# Mutating a nanobody against a Leptolyngbya metal-sensing repressor

The starting design is a nanobody that sits on a helical surface of a metal-sensing transcriptional repressor from an unclassified Leptolyngbya.

Target, possibly a single domain: MKTPPTPHCPDHQRRLRAVVKRLVIELGHLEHSLADGLQDANIRAAATGLDTAIDCLNEHLANCRDRAAHRAA

Starting nanobody: QVQLQESGGGLVQAGGSLRLSCAASEHIPGLKSMGWFRQAPGKEREFVAAIRWKFGLPYYADSVKGRFTISRDNAKRTQYLQMSSLKPEDTAVYYCAANTGPIVSTSADEYAYWGQGTQVTVSS

The two are predicted to dock like this:
């Protein structure tokens, strides 16, 4: 269960979570192509880039949750 | 040092089921995915299944799709492989593996951590 949105950025958090979900789906598509034998350096680089972008967005979302938890404590 | 410990292997009749577990002894920094490989005598180690850790997205070799289910419990640092409709061809040593690279992979070379293996034997 996700924590409720903070009062600072509820719409932004919702939008960013939706972006993360879409990026995870696309990363899965690239990974399945690599698993099916399409071993291309550009596809691997693209998948790595998506993984990095997802990590950055998840870090941002985690910081928003930590800030809300700190204020509530 | 991180250690992976498999359990749940054994002897089972064809058509039967087994559930393998693999627990990490401690948190794995940078963990991206975990998986299972298997090796029958005289054959190369082959990919069975993997799961993206944070999202729970599973990946399966064609030979096990529809029969095996991979899952994980982050709080217990444990992944599971539920094997159903087992065939004699599934007989192998099953290895747990963990990958800290950015991409889920079917190549054993990309996995940094390995368990000791658990024997699964499927009799006809």

Residues are numbered sequentially along each chain, without an antibody scheme. All structures here are computed, so every effect on binding is a prediction too.

The nanobody's K32 in CDR1 and R52 in CDR2 face the target's acidic E31, D51 and D55. CDR2 also supplies the aromatic F55 and Y59, while CDR3 stretches across the target's A35, R44, A47 and T48. Each variant is made from the best design so far, the reference, and compared with it. All mutations are in the nanobody.

## F55Y

F55 in CDR2 rests against the target's V24 and I54. What does adding a hydroxyl do?

Predicted affinity rises sharply, and this variant becomes the reference. Y55 keeps the ring's packing and gains a hydrogen bond to the target's N58, probably a good fit for a nonpolar patch with a polar rim.

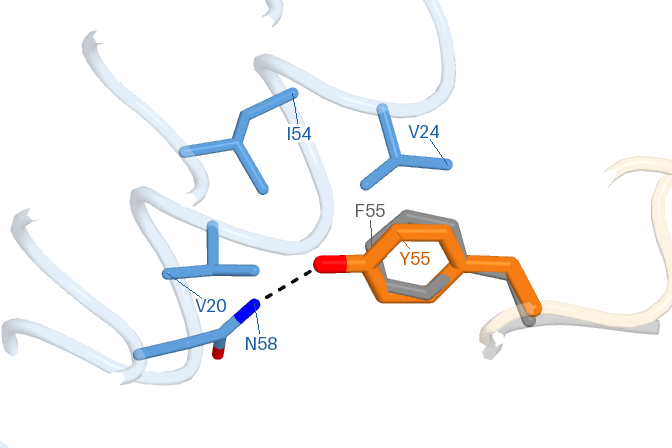
F55Y near the target's V24, I54 and N58, with the old side chain gray, the new one orange and target residues blue. Each close-up shows one of several predicted models, with close polar atoms joined by dashes; the discussion ignores those that don't recur across predictions.

## Y55L, P102R and I103Y

Y55 covers that patch, while in CDR3, P102 touches the target's T48 and D51, and I103 its E31, R44 and A47. Can all three be replaced together?

The predicted effect is strongly negative. No reliable binding arrangement emerges, so the cause cannot be traced to one mutation.

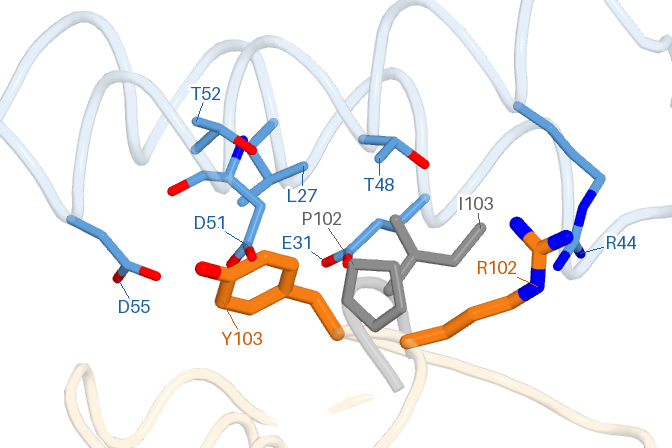
I103Y and P102R overlaid on the reference pose, near the target's E31, R44 and D51.

## N99S, P102R and V104I

In CDR3, N99 makes no lasting contact, P102 meets the target's T48 and D51, and V104 packs against its E31 and bonds to it through the backbone. How does the loop take these mutations?

Predicted affinity falls steeply. The nanobody's placement becomes uncertain, leaving no contacts to explain why.

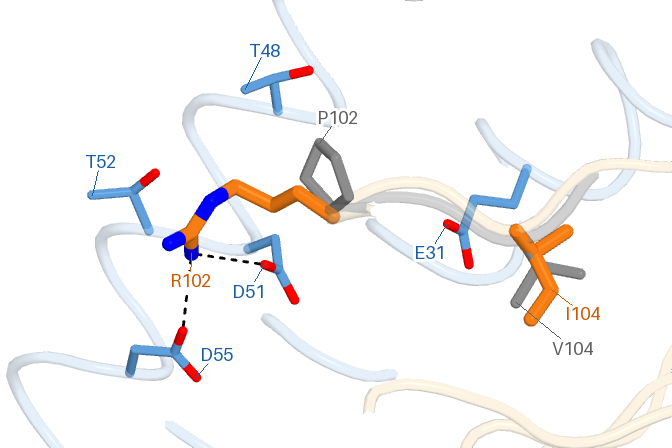
P102R and V104I near the target's E31, D51 and D55.

## Y59H, I103H and T106W

Y59 hydrogen-bonds to the target's E31 and leans on its H32. I103 also touches E31, and T106 in CDR3 lies against the target's A35. Do two histidines and a tryptophan suit these sites?

The set is predicted to be highly damaging, with no dependable pose. Lost tyrosine contacts, added polarity or tryptophan's bulk could each contribute.

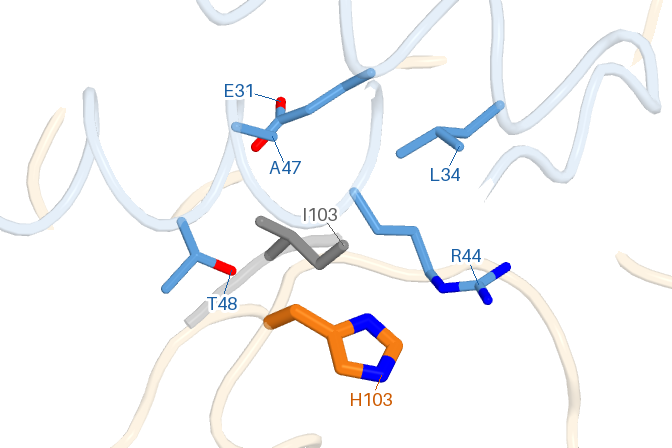
I103H among the target's E31, L34, R44 and A47.

## R52Q, P58I and E110N

R52 forms salt bridges with the target's E31 and D51, as E110 in CDR3 does with its R44. P58 in CDR2 only grazes the target's H32. What happens when both charges and the proline go?

Predicted affinity drops far below the reference, and the complex is poorly defined. Lost charge pairing is a plausible cause, though it is not isolated here.

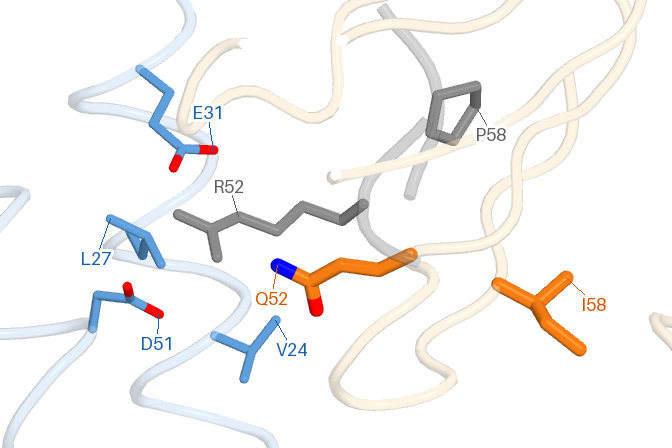
R52Q and P58I, with the target's L27, E31 and D51.

## I103Y

I103 nestles among the target's E31, R44 and A47. What does tyrosine do there on its own?

Predicted affinity falls, so the reference keeps isoleucine. Y103 retains those neighbors and reaches the target's L34, but the nanobody's E110 loses its salt bridge to R44. In this setting, the extra packing may not repay the disturbance.

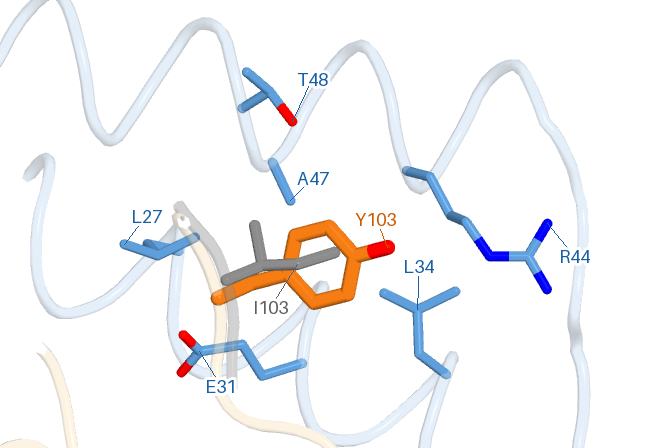
I103Y beside the target's E31, L34, R44 and A47.

## Y55R, Y59T and I103M

Y55 lies on the target's V24 and I54, Y59 on its E31 and H32, and I103 by its A47. Can arginine, threonine and methionine stand in?

The predicted effect is heavily negative, and no trustworthy pose is found. Removing both CDR2 rings may cost too much packing, but methionine's share is unknown.

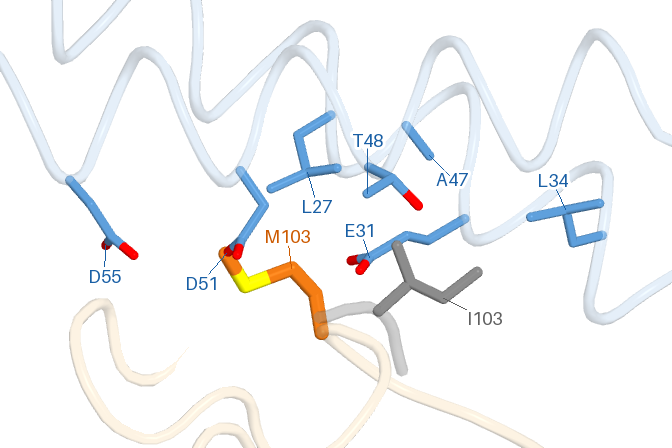
I103M superimposed on the reference pose, near the target's E31, L34 and A47.

## I103Y and V104I

Both I103 and V104 contact the target's E31. What if these neighbors grow together?

The pair is predicted to be very damaging. With no settled pose, the reason is open, although this version of the loop may struggle to seat both larger side chains.

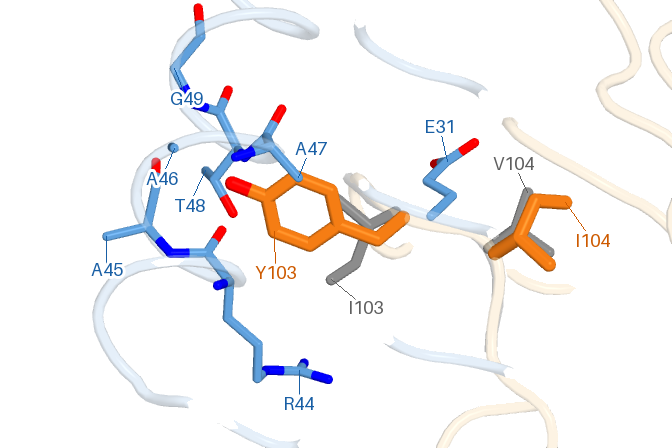
I103Y and V104I placed on the reference pose, by the target's E31, R44 and A47.

## T106K

T106 touches the target's A35, next to its acidic D36. Does a lysine belong here?

Predicted affinity falls a long way, and the nanobody finds no clear position. A long, charged side chain probably fits badly where the compact threonine meets alanine.

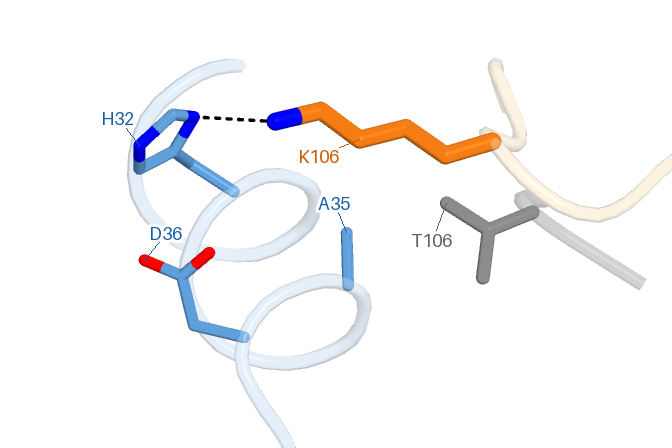
T106K near the target's H32, A35 and D36.

## P102R and I103Y

P102 sits against the target's T48 and D51, and I103 against its R44 and A47. How do arginine and tyrosine fare with Y55 left in place?

The predicted effect is strongly negative, with no reliable pose. Tyrosine alone costs less, so arginine appears to add to the penalty in this combination.

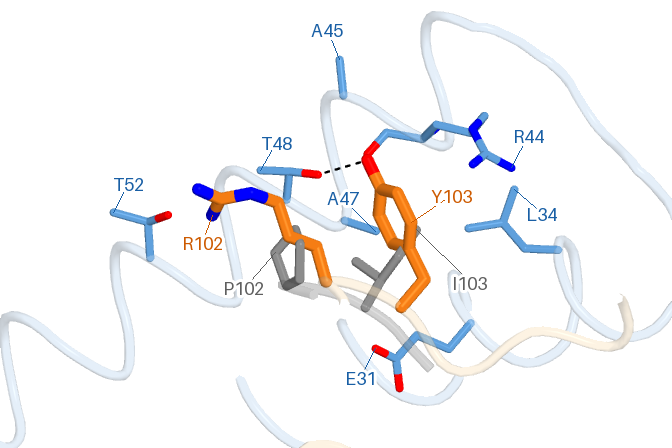
I103Y and P102R near the target's E31, R44, T48 and T52.

## K32Q and P102H

K32 forms salt bridges with the target's D51 and D55, and P102 also touches D51. Can glutamine and histidine serve this acidic patch?

Predicted affinity plunges, and the binding geometry is unresolved. Losing lysine's charge is a likely factor, though histidine may matter too.

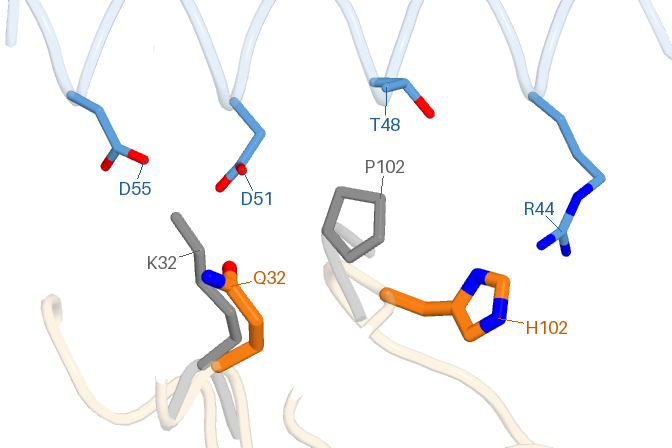
P102H and K32Q laid over the reference pose, near the target's D51 and D55.

## I103N

I103 packs against the target's A47 and its charged E31 and R44. Would a polar amide suit these neighbors?

Asparagine is predicted to be severely damaging and yields no convincing pose. The site probably needs nonpolar surface, since even glutamate and arginine have carbon stems to pack against.

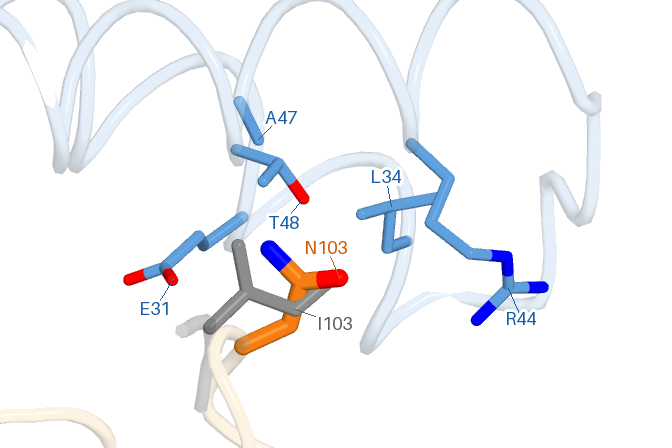
I103N among the target's E31, L34, R44 and A47.

## Y55S, P102A and T106S

Y55 covers the target's V24 and I54, P102 meets its T48, and T106 its A35. What comes of shrinking all three?

Predicted affinity falls sharply. No well-defined complex remains, perhaps because too much contact surface disappears at once.

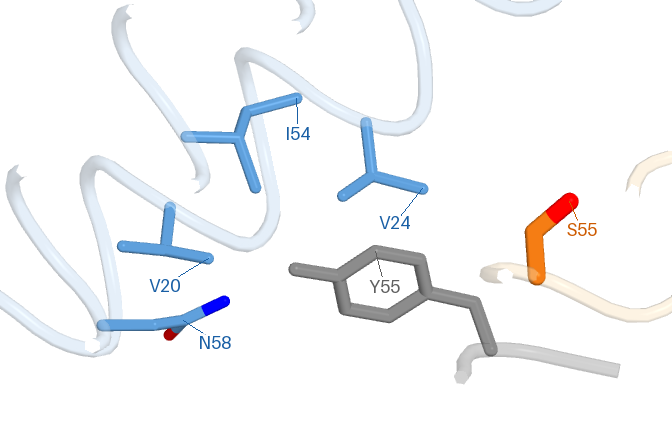
Y55S by the target's V24, I54 and N58.

## P58T and P102R

P58 just brushes the target's H32, while P102 rests on its T48 and D51. What if both prolines are replaced?

The pair is predicted to be advantageous and enters the reference. T58 makes a backbone hydrogen bond to H32. R102 packs against the target's D51 and T52 and forms salt bridges with D51 and D55. Positive charge suits that patch, but arginine's earlier combinations fared poorly, so it may need T58 or the absence of those other mutations.

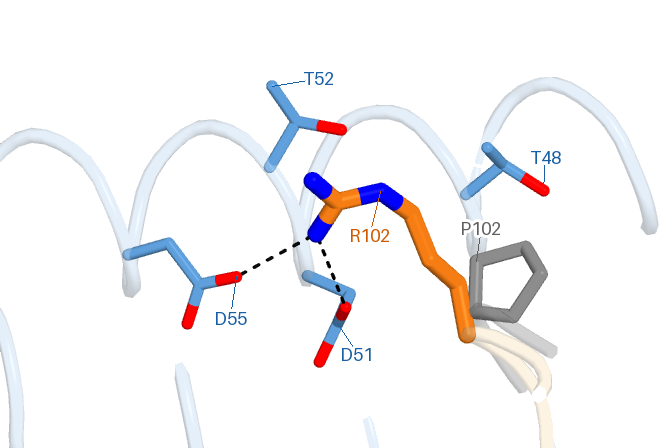
P102R facing the target's T48, D51, T52 and D55.

## R102F

R102 now pairs with the target's D51 and D55. Can a phenyl ring take over?

The predicted effect is steeply negative, and the pose becomes uncertain. Phenylalanine offers bulk without charge, which suggests that the salt bridges matter in this reference.

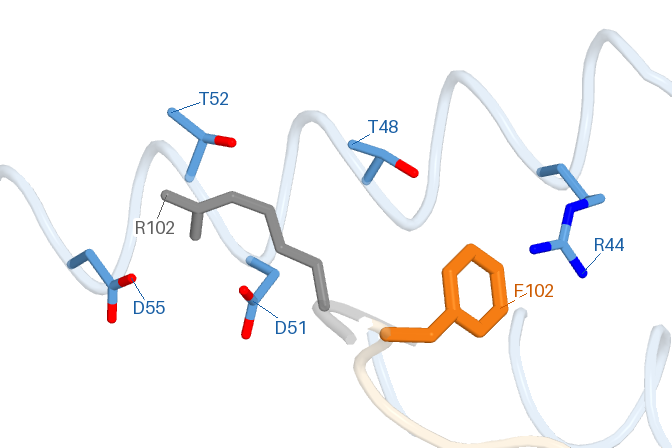
R102F overlaid on the reference pose, near the target's T48, D51 and D55.

## Y55N, Y59N and V104A

Y55 hydrogen-bonds to the target's N58, and Y59 and V104 both engage its E31. Are two amides and an alanine enough?

Predicted affinity falls greatly, with no dependable placement. Asparagine can form hydrogen bonds, but all three replacements offer less reach and packing, which may explain the loss.

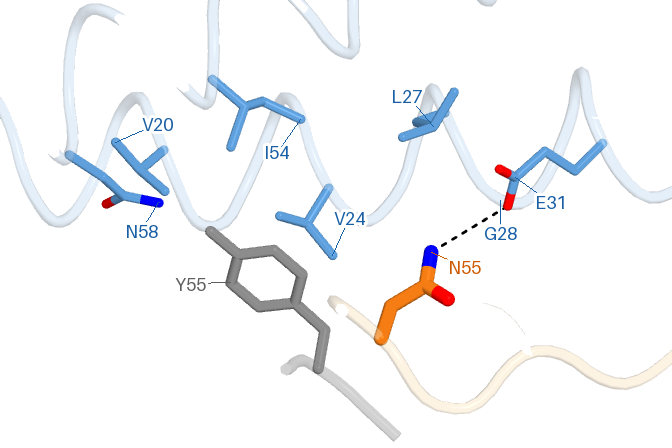
Y55N near the target's V24, L27, I54 and N58.

## K54E, I103Y and V104I

K54 in CDR2 scarcely reaches the target's N58. I103 now packs on the target's R44, A47 and T48, and V104 on its E31. What does a charge reversal do alongside two larger side chains?

Predicted affinity rises, and all three mutations are carried forward. E54 has no steady contact, Y103 lies against the target's L34 and R44, and I104 preserves the backbone bond and packing at E31. The nanobody's K32 and Y59 gain packing, while the Y55 hydrogen bond and E110 salt bridge are lost.

The contacts do not readily explain the gain. The same CDR3 pair was predicted to be damaging earlier, so its value seems to depend on E54, T58 or R102.

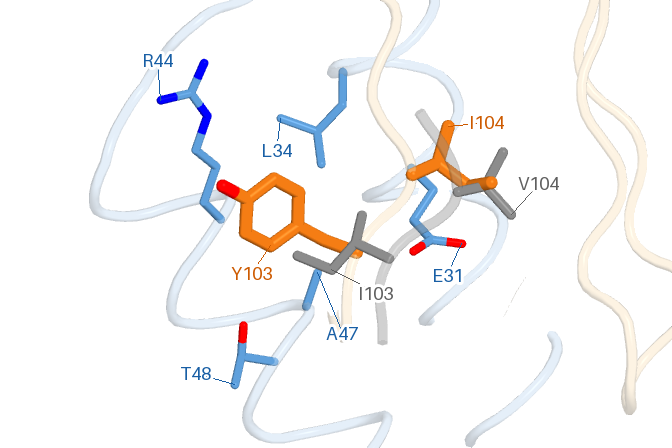
I103Y and V104I beside the target's E31, L34 and R44.

## Y59N

Y59 hydrogen-bonds to the target's E31 and spans its E31, H32 and A35. What does asparagine do as the only mutation?

It is predicted to be highly damaging, leaving no reliable pose. The short amide probably cannot reproduce the ring's coverage and the hydroxyl's reach.

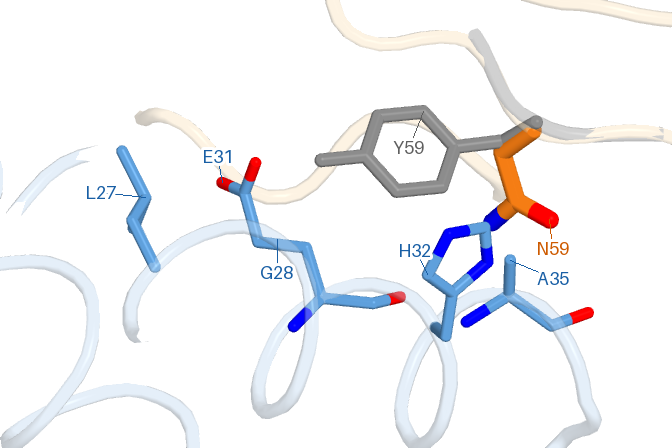
Y59N superimposed on the reference pose, near the target's E31, H32 and A35.

## R52D, Y59S and R102H

R52 and R102 form salt bridges across the target's E31, D51 and D55, and Y59 also holds E31. How do aspartate, serine and histidine compare?

Predicted affinity falls sharply, and the nanobody adopts a different pose. D52 touches the target's V24, S59 has no lasting contact, and H102 packs against and hydrogen-bonds to D51. Losing both arginines and the ring likely removes the original anchors.

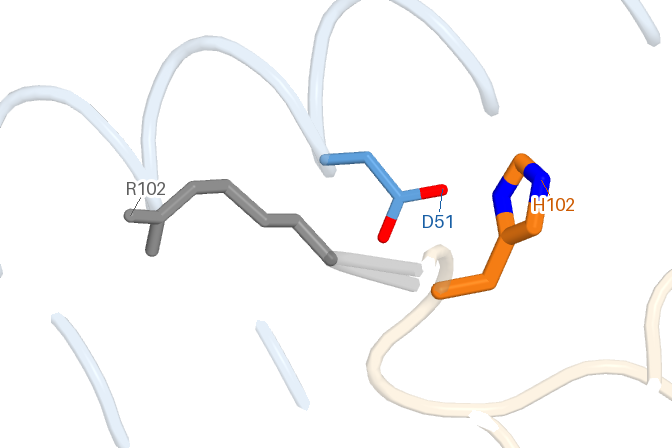
R102H by the target's D51, with the previous nanobody laid onto the new pose.

## What this target wants

The best design carries K54E, F55Y, P58T, P102R, I103Y and V104I. Its predicted affinity is far above that of the start, and its interface is modeled with confidence.

Final nanobody: QVQLQESGGGLVQAGGSLRLSCAASEHIPGLKSMGWFRQAPGKEREFVAAIRWEYGLTYYADSVKGRFTISRDNAKRTQYLQMSSLKPEDTAVYYCAANTGRYISTSADEYAYWGQGTQVTVSS

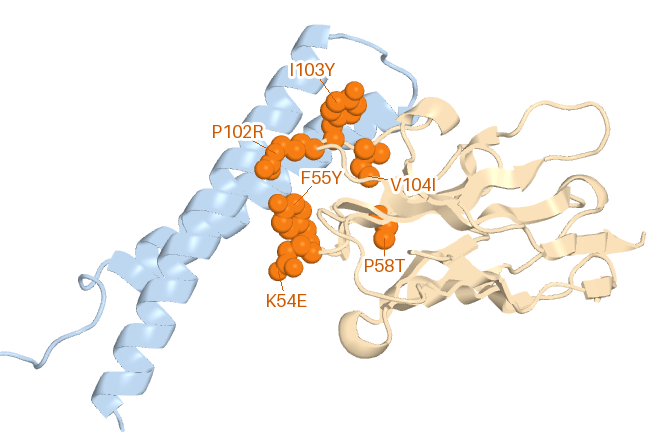
The final complex, with the target pale blue, the nanobody pale orange and mutated side chains as orange spheres.

The predictions favor positive side chains at nanobody positions 32, 52 and 102, facing the target's E31, D51 and D55. They also favor tyrosine at 55, over the target's V24, L27 and I54, and at 59, where it bonds to E31 and covers H32 and A35.

In CDR3, the preference is for nonpolar bulk at 103, a branched residue at 104 with its backbone bonded to the target's E31, and compact threonine at 106. R102, Y103 and I104 are favored only in context, with T58 accompanying the first and E54 joining for the other two.

The predictions argue against asparagine at 59 or 103, phenylalanine at 102 and lysine at 106. Combinations that strip away the CDR2 rings or the positive charges facing the acidic patch are also best avoided.